User: The target is a putative gamma-glutamylcyclotransferase from Alphaproteobacteria: MNLKMEEVETKTLFFYGTLRDERVREIVIGDHIKQFNLIDGYLIGYKLHRVKNANYPLILRDPSSKVKICGLIAMGLDEKIVRILDIFEGKNYSRAEVVAFQAFDDTEVMSEIYMPKGSLQYSEEWIYEDWYRHEREFFFQYDFGIEGVRSPD

My starting design is an 88-residue minibinder: MKLKEYAKNAKTKRQGILAFLLLLAYNIYGPDSDISKEEAKELLREILEKFGFSEEEIEEVLKYFDEPPEELDDDIIEKIKKVFRNKR

Computed backbone of the complex, before any changes:
């Protein structure tokens, strides 16, 4: 097998939380956002909750749920971008394999999500549209940093 | 350039830490970054001065850009967090 300089291994991620927001991505990965495709997608068998006392979510497995957790499938992320995203997500999360579905035609896409590593406490359901309308500006002004504003520590 | 504006407007220690980590990560992992090493060091100096770091402390931190690690592993990230957390 002969490798060419232009052949770079890429990853597919599913963004379910604040990385769904273009401004978050522009700050975290800068001009690299132009190097991959974003398409609407969803997960099944999960639930999405607010990290207790924080303005960002965690995702949990919920095998009986038929609710679609909407988000973005990011295809073509090179390892450099993924390392920057890992730094942003921090030590409380790690990447786990999932099956995502394209919203347009329900086609399965093997992806990864940031899963909580430990027993992070959580509260009510986290809804992206509510965050976008009511918490987004406060988030950028005060909360957007490593491990969030209300992180247990 | 959104990262530059974020860094210049950092208000909290957590924002300062994230700006630091992203500037360093771009220097290590992103050879096609729009932010040069010298520009990243200038931005970081401004952040550290805002948070009350002495010149000696700033020069010690800026060594991460002169002699960058190959990877930003958990140990290095925790050291950076500790540097900001120990300032009052």

Where do they meet?

Reply: The binder's second helix lies against a largely hydrophobic target surface that includes I27, V28, I29, I84, I87, F88 and the loop running through F144, G145 and I146. Charged target residues such as K80, R83 and E147 are also within the binder's reach. Every structure and binding outcome here is computed, not measured.

User: Is L18F expected to keep, gain or lose binding?

Reply: It is expected to lose a great deal. Binder L18 packs against target F88, F144, G145 and I146, whereas the phenylalanine variant has no reliable docking position. The ring may be too bulky for that space.

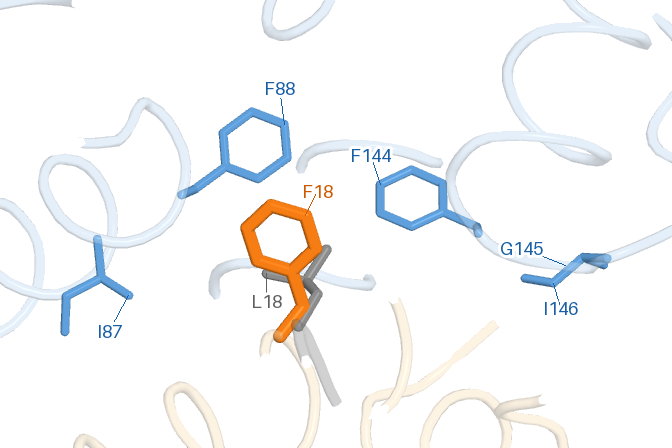
L18F near target F88, F144, G145 and I146, with the old side chain gray, the new one orange and target residues blue. Throughout, dashed lines are the polar contacts of just the one model drawn; the discussion ignores those that don't recur across predictions.

User: Does L18I bind better or worse than the parent sequence?

Reply: Far worse, by prediction, and the complex cannot be placed with confidence. Isoleucine matches leucine in size and hydrophobicity but branches closer to the backbone, so shape probably matters here.

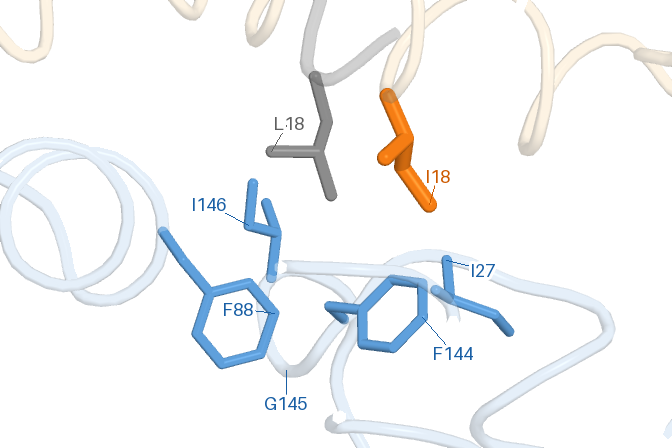
L18I with target I27, F88, F144, G145 and I146.

User: True or false: P31A strengthens binding.

Reply: False; predicted binding is essentially unchanged. In this binder loop, proline touches target K80 and alanine touches target H32 instead, so neither contact seems decisive. P31 stays.

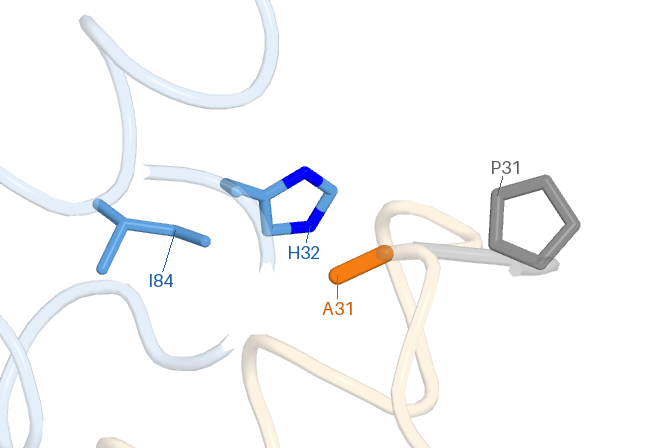
P31A near target H32 and I84, with the old binder laid onto the new pose.

User: What is expected of A25F?

Reply: A large loss of binding. Binder A25, on the second helix, only grazes target I84 and I87, and with phenylalanine no dependable complex emerges. The gap is probably too narrow for a ring.

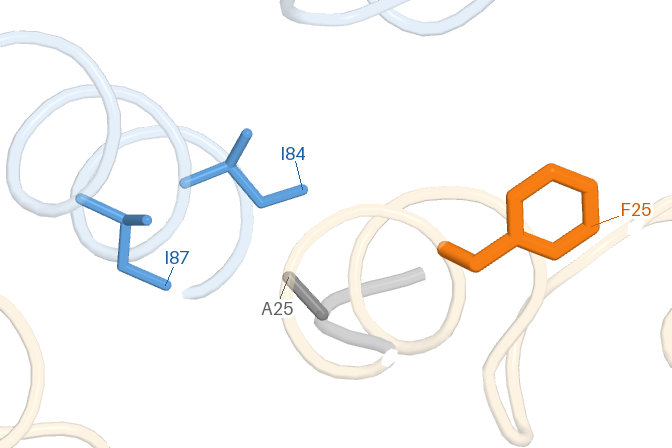
A25F near target I84 and I87, with the variant laid onto the earlier design's pose.

User: Would G16A be a better or worse one to order?

Reply: Better; predicted binding improves, and this variant becomes the parent sequence. Neither residue makes steady contact with the target, though binder L72 gains a backbone hydrogen bond to target R83. Alanine favors helices more than glycine does, so it may steady the second helix.

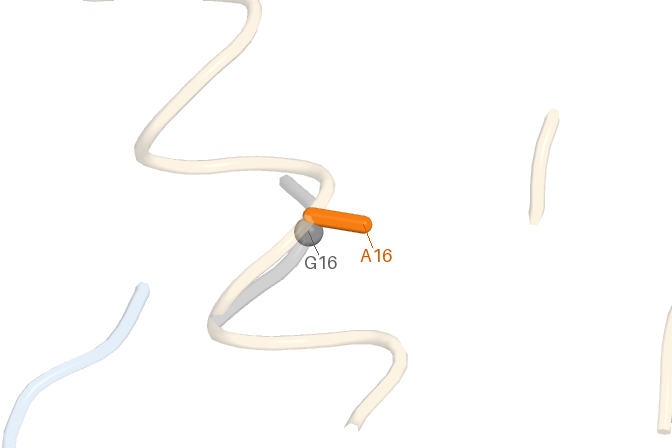
G16A, with no target residue close enough to be drawn.

User: True or false: Y26N improves on that new parent.

Reply: False; modelled binding gets much weaker. Binder Y26, on the second helix, packs against target V28 and I29 and hydrogen-bonds to the backbone of both and of target G30. Asparagine merely brushes target D31, apparently too short to do either job.

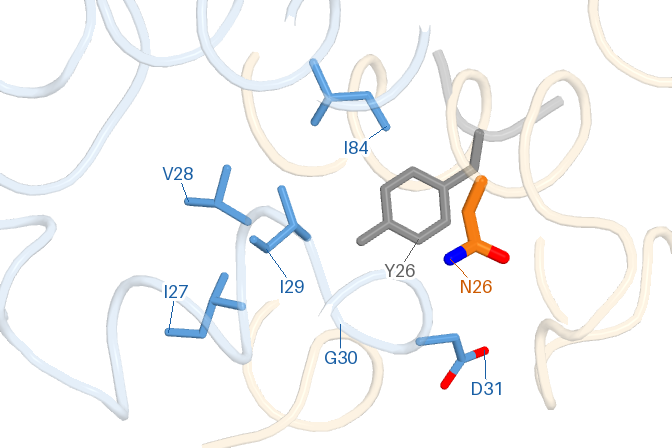
Y26N with target V28, I29, G30 and D31.

User: Does Q15F keep, gain or lose binding?

Reply: It likely loses a lot. In the parent, binder Q15 lightly touches target F140, Q141, F144 and G145. Phenylalanine packs on F144, but the binder shifts, and its Y6 and R14 lose hydrogen bonds to the target backbone. The added packing seems to cost the neighbors their positions.

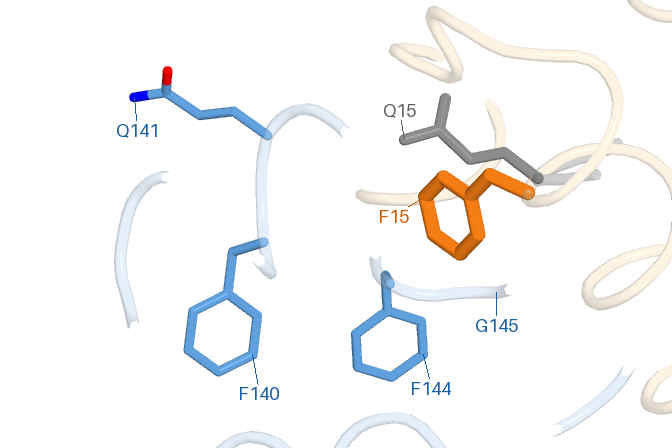
Q15F with target F140, Q141, F144 and G145.

User: Is Q15N better or worse than the parent?

Reply: Worse, in the prediction. Asparagine replaces glutamine's light contacts with a hydrogen bond to the backbone of target F144, but binder R14 stops packing on target G145 and I146. Again, a new contact here may unsettle more useful ones nearby.

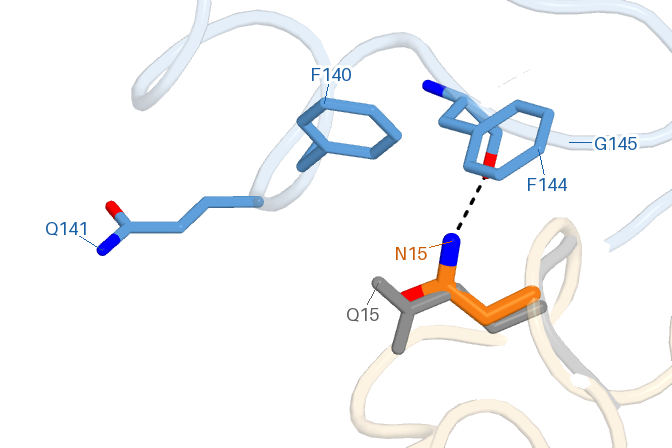
Q15N with target F140, Q141, F144 and G145.

User: True or false: L18K strengthens binding.

Reply: False; computed binding drops sharply. Lysine holds none of leucine's contacts, the binder moves, and its R14 lets go of target G145 and I146, although its Y6 reaches I146. A charge is probably unwelcome in this hydrophobic patch.

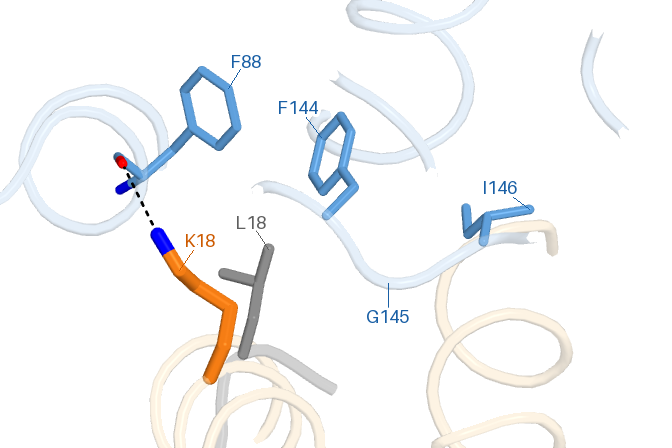
L18K with target F88, F144, G145 and I146.

User: Which way is binding expected to go with L18R?

Reply: Steeply down. Arginine trades leucine's packing for a hydrogen bond to the backbone of target D143, and binder R14 again loses target G145 and I146. One polar bond seems a poor substitute for filling the patch.

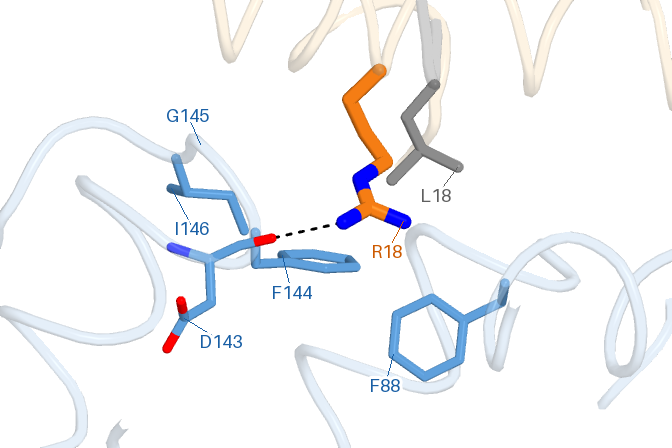
L18R with target F88, D143, F144, G145 and I146.

User: If I order L18E, do I get a better or worse binder?

Reply: A far worse one, as modelled. Glutamate still packs on target F144 and G145 and hydrogen-bonds to the I146 backbone, but loses F88. Binder Q15 and Y29 gain contacts, while its Y6 and R14 lose backbone bonds. Neither sign of charge appears to suit this position.

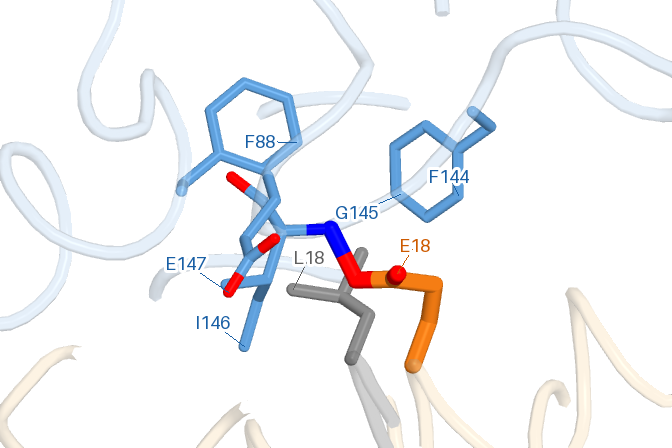
L18E with target F88, F144, G145, I146 and E147.

User: True or false: A25L tightens binding.

Reply: False; predicted binding weakens. Leucine packs on target I84 and I87, which alanine only grazes, and binder L22 gains target I27. However, binder K2, L21 and Y26 lose their packing on target I27, I87 and V28, respectively. As with phenylalanine, extra bulk probably disturbs how the helix sits.

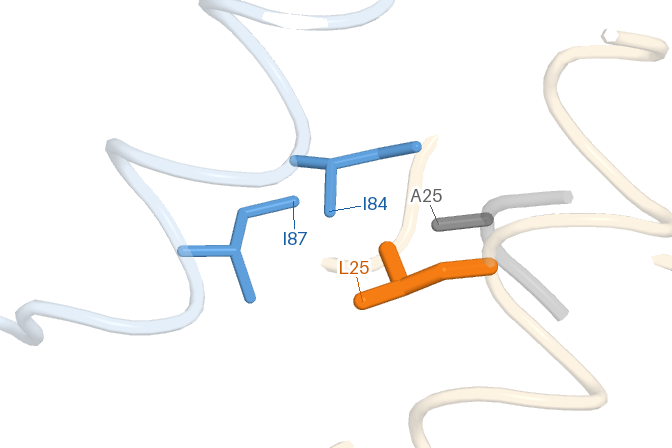
A25L with target I84 and I87.

User: Should I expect L18A to keep, gain or lose binding?

Reply: Expect a loss, though a smaller one than with the other substitutions tried here. Of leucine's target partners, alanine retains only F144. Binder Y6, T12 and Q15 find new contacts around target F140 and Q141, while binder R14 loses its backbone bond to target I146. Underfilling the patch may cost less than a wrong shape or a charge.

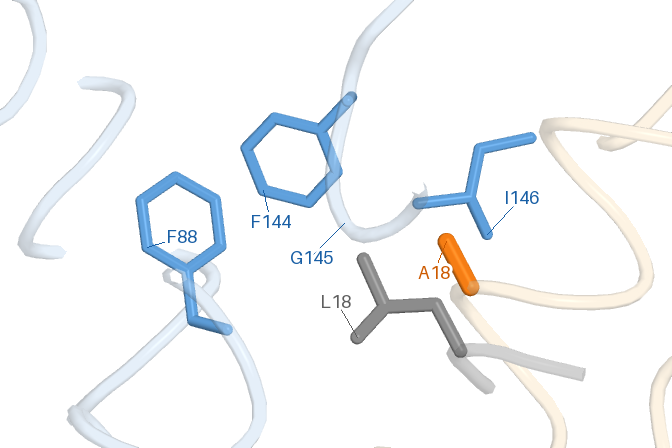
L18A with target F88, F144, G145 and I146.

User: Does Y26V bind better or worse than the parent?

Reply: Much worse, by prediction, with no trustworthy binding arrangement. Valine is hydrophobic, but it lacks tyrosine's reach and the hydroxyl that can bond to the target backbone around V28 to G30.

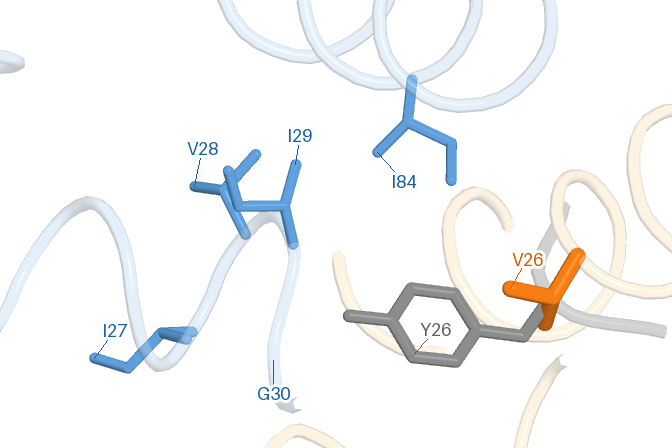
Y26V with target I27, V28, I29 and G30.

User: True or false: R14N strengthens binding.

Reply: False; computed binding is about the same, and R14 stays. Asparagine loses arginine's hydrogen bond to the target Y142 backbone and its packing on G145 and V149, but bonds to the V149 backbone. Both residues pack on target I146 and pair with it backbone to backbone, which may matter more than the charge. Elsewhere, one salt bridge forms and another breaks.

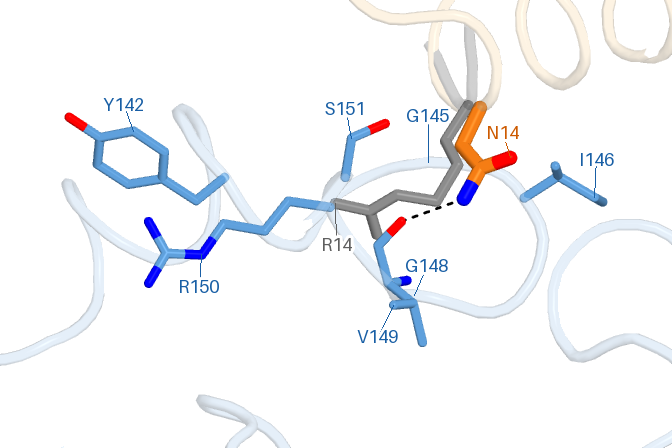
R14N with target Y142, G145, I146 and V149.

User: Is Y29K likely to keep, gain or lose binding?

Reply: Likely to lose heavily. Binder Y29, on the second helix, rests against target K80 and R83, while the lysine variant yields no convincing complex. It removes the ring and puts a positive charge beside two others, and either could be responsible.

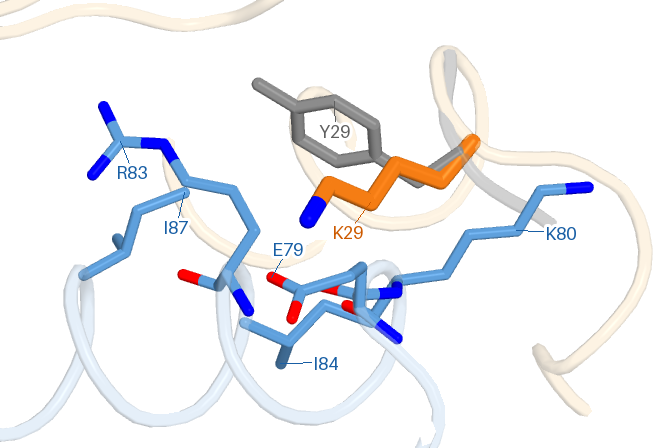
Y29K near target K80, R83 and I84, with the variant laid onto the earlier design's pose.

User: Is G30L better or worse to order than the parent?

Reply: Better; binding is predicted to improve, and the substitution is carried forward. Binder G30, in the loop after the second helix, has no steady target contact, whereas leucine packs on target H32 and I84. That added packing plausibly outweighs the loss of the binder's R14 and Y26 hydrogen bonds to target Y142 and V28, and its E78 salt bridge to target K91.

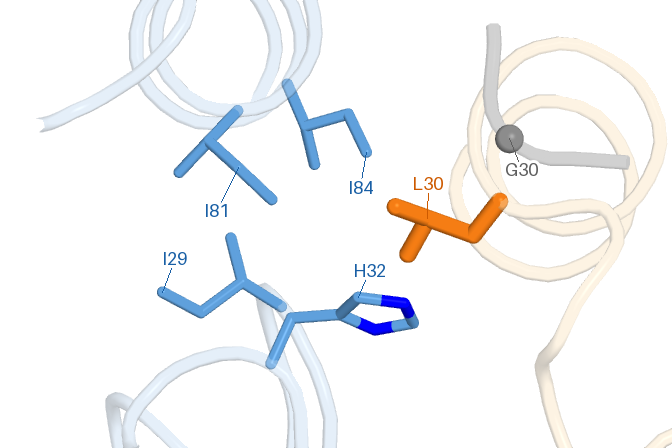
G30L with target I29, H32, I81 and I84.

User: Which design is best overall?

Reply: G16A+G30L, with a confidently modelled interface and far better predicted binding than the starting design: MKLKEYAKNAKTKRQAILAFLLLLAYNIYLPDSDISKEEAKELLREILEKFGFSEEEIEEVLKYFDEPPEELDDDIIEKIKKVFRNKR

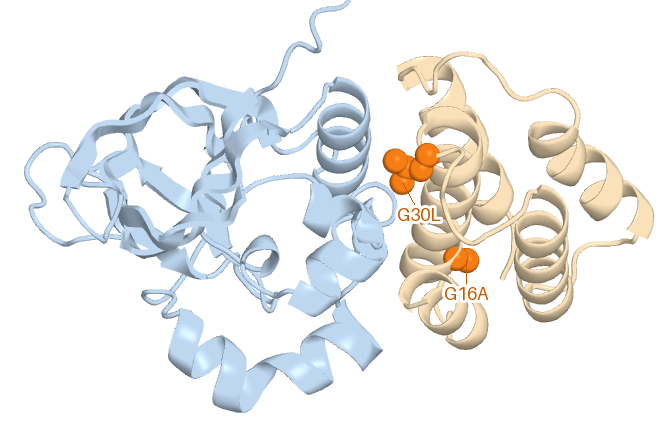
The final complex, with the target pale blue, the binder pale orange and the side chains that differ from the start as orange spheres.

User: What does this target want from a binder?

Reply: The predictions favor a second helix anchored by leucine at 18, against target F88 and F144 to I146, with tyrosines at 26, bonding to the backbone near target G30, and at 29, lying on target K80 and R83. They favor alanine over glycine at binder position 16, and leucine at 30 to reach target H32 and I84. Binder position 15 does best as glutamine and 25 as alanine, while 14 tolerates asparagine and 31 alanine.

They disfavor charge or a changed shape or size at 18, bulk at 25, short side chains at 26 and lysine at 29. New contacts at 15 and 25 come with weaker predicted binding, so judge any added contact alongside what its neighbors lose.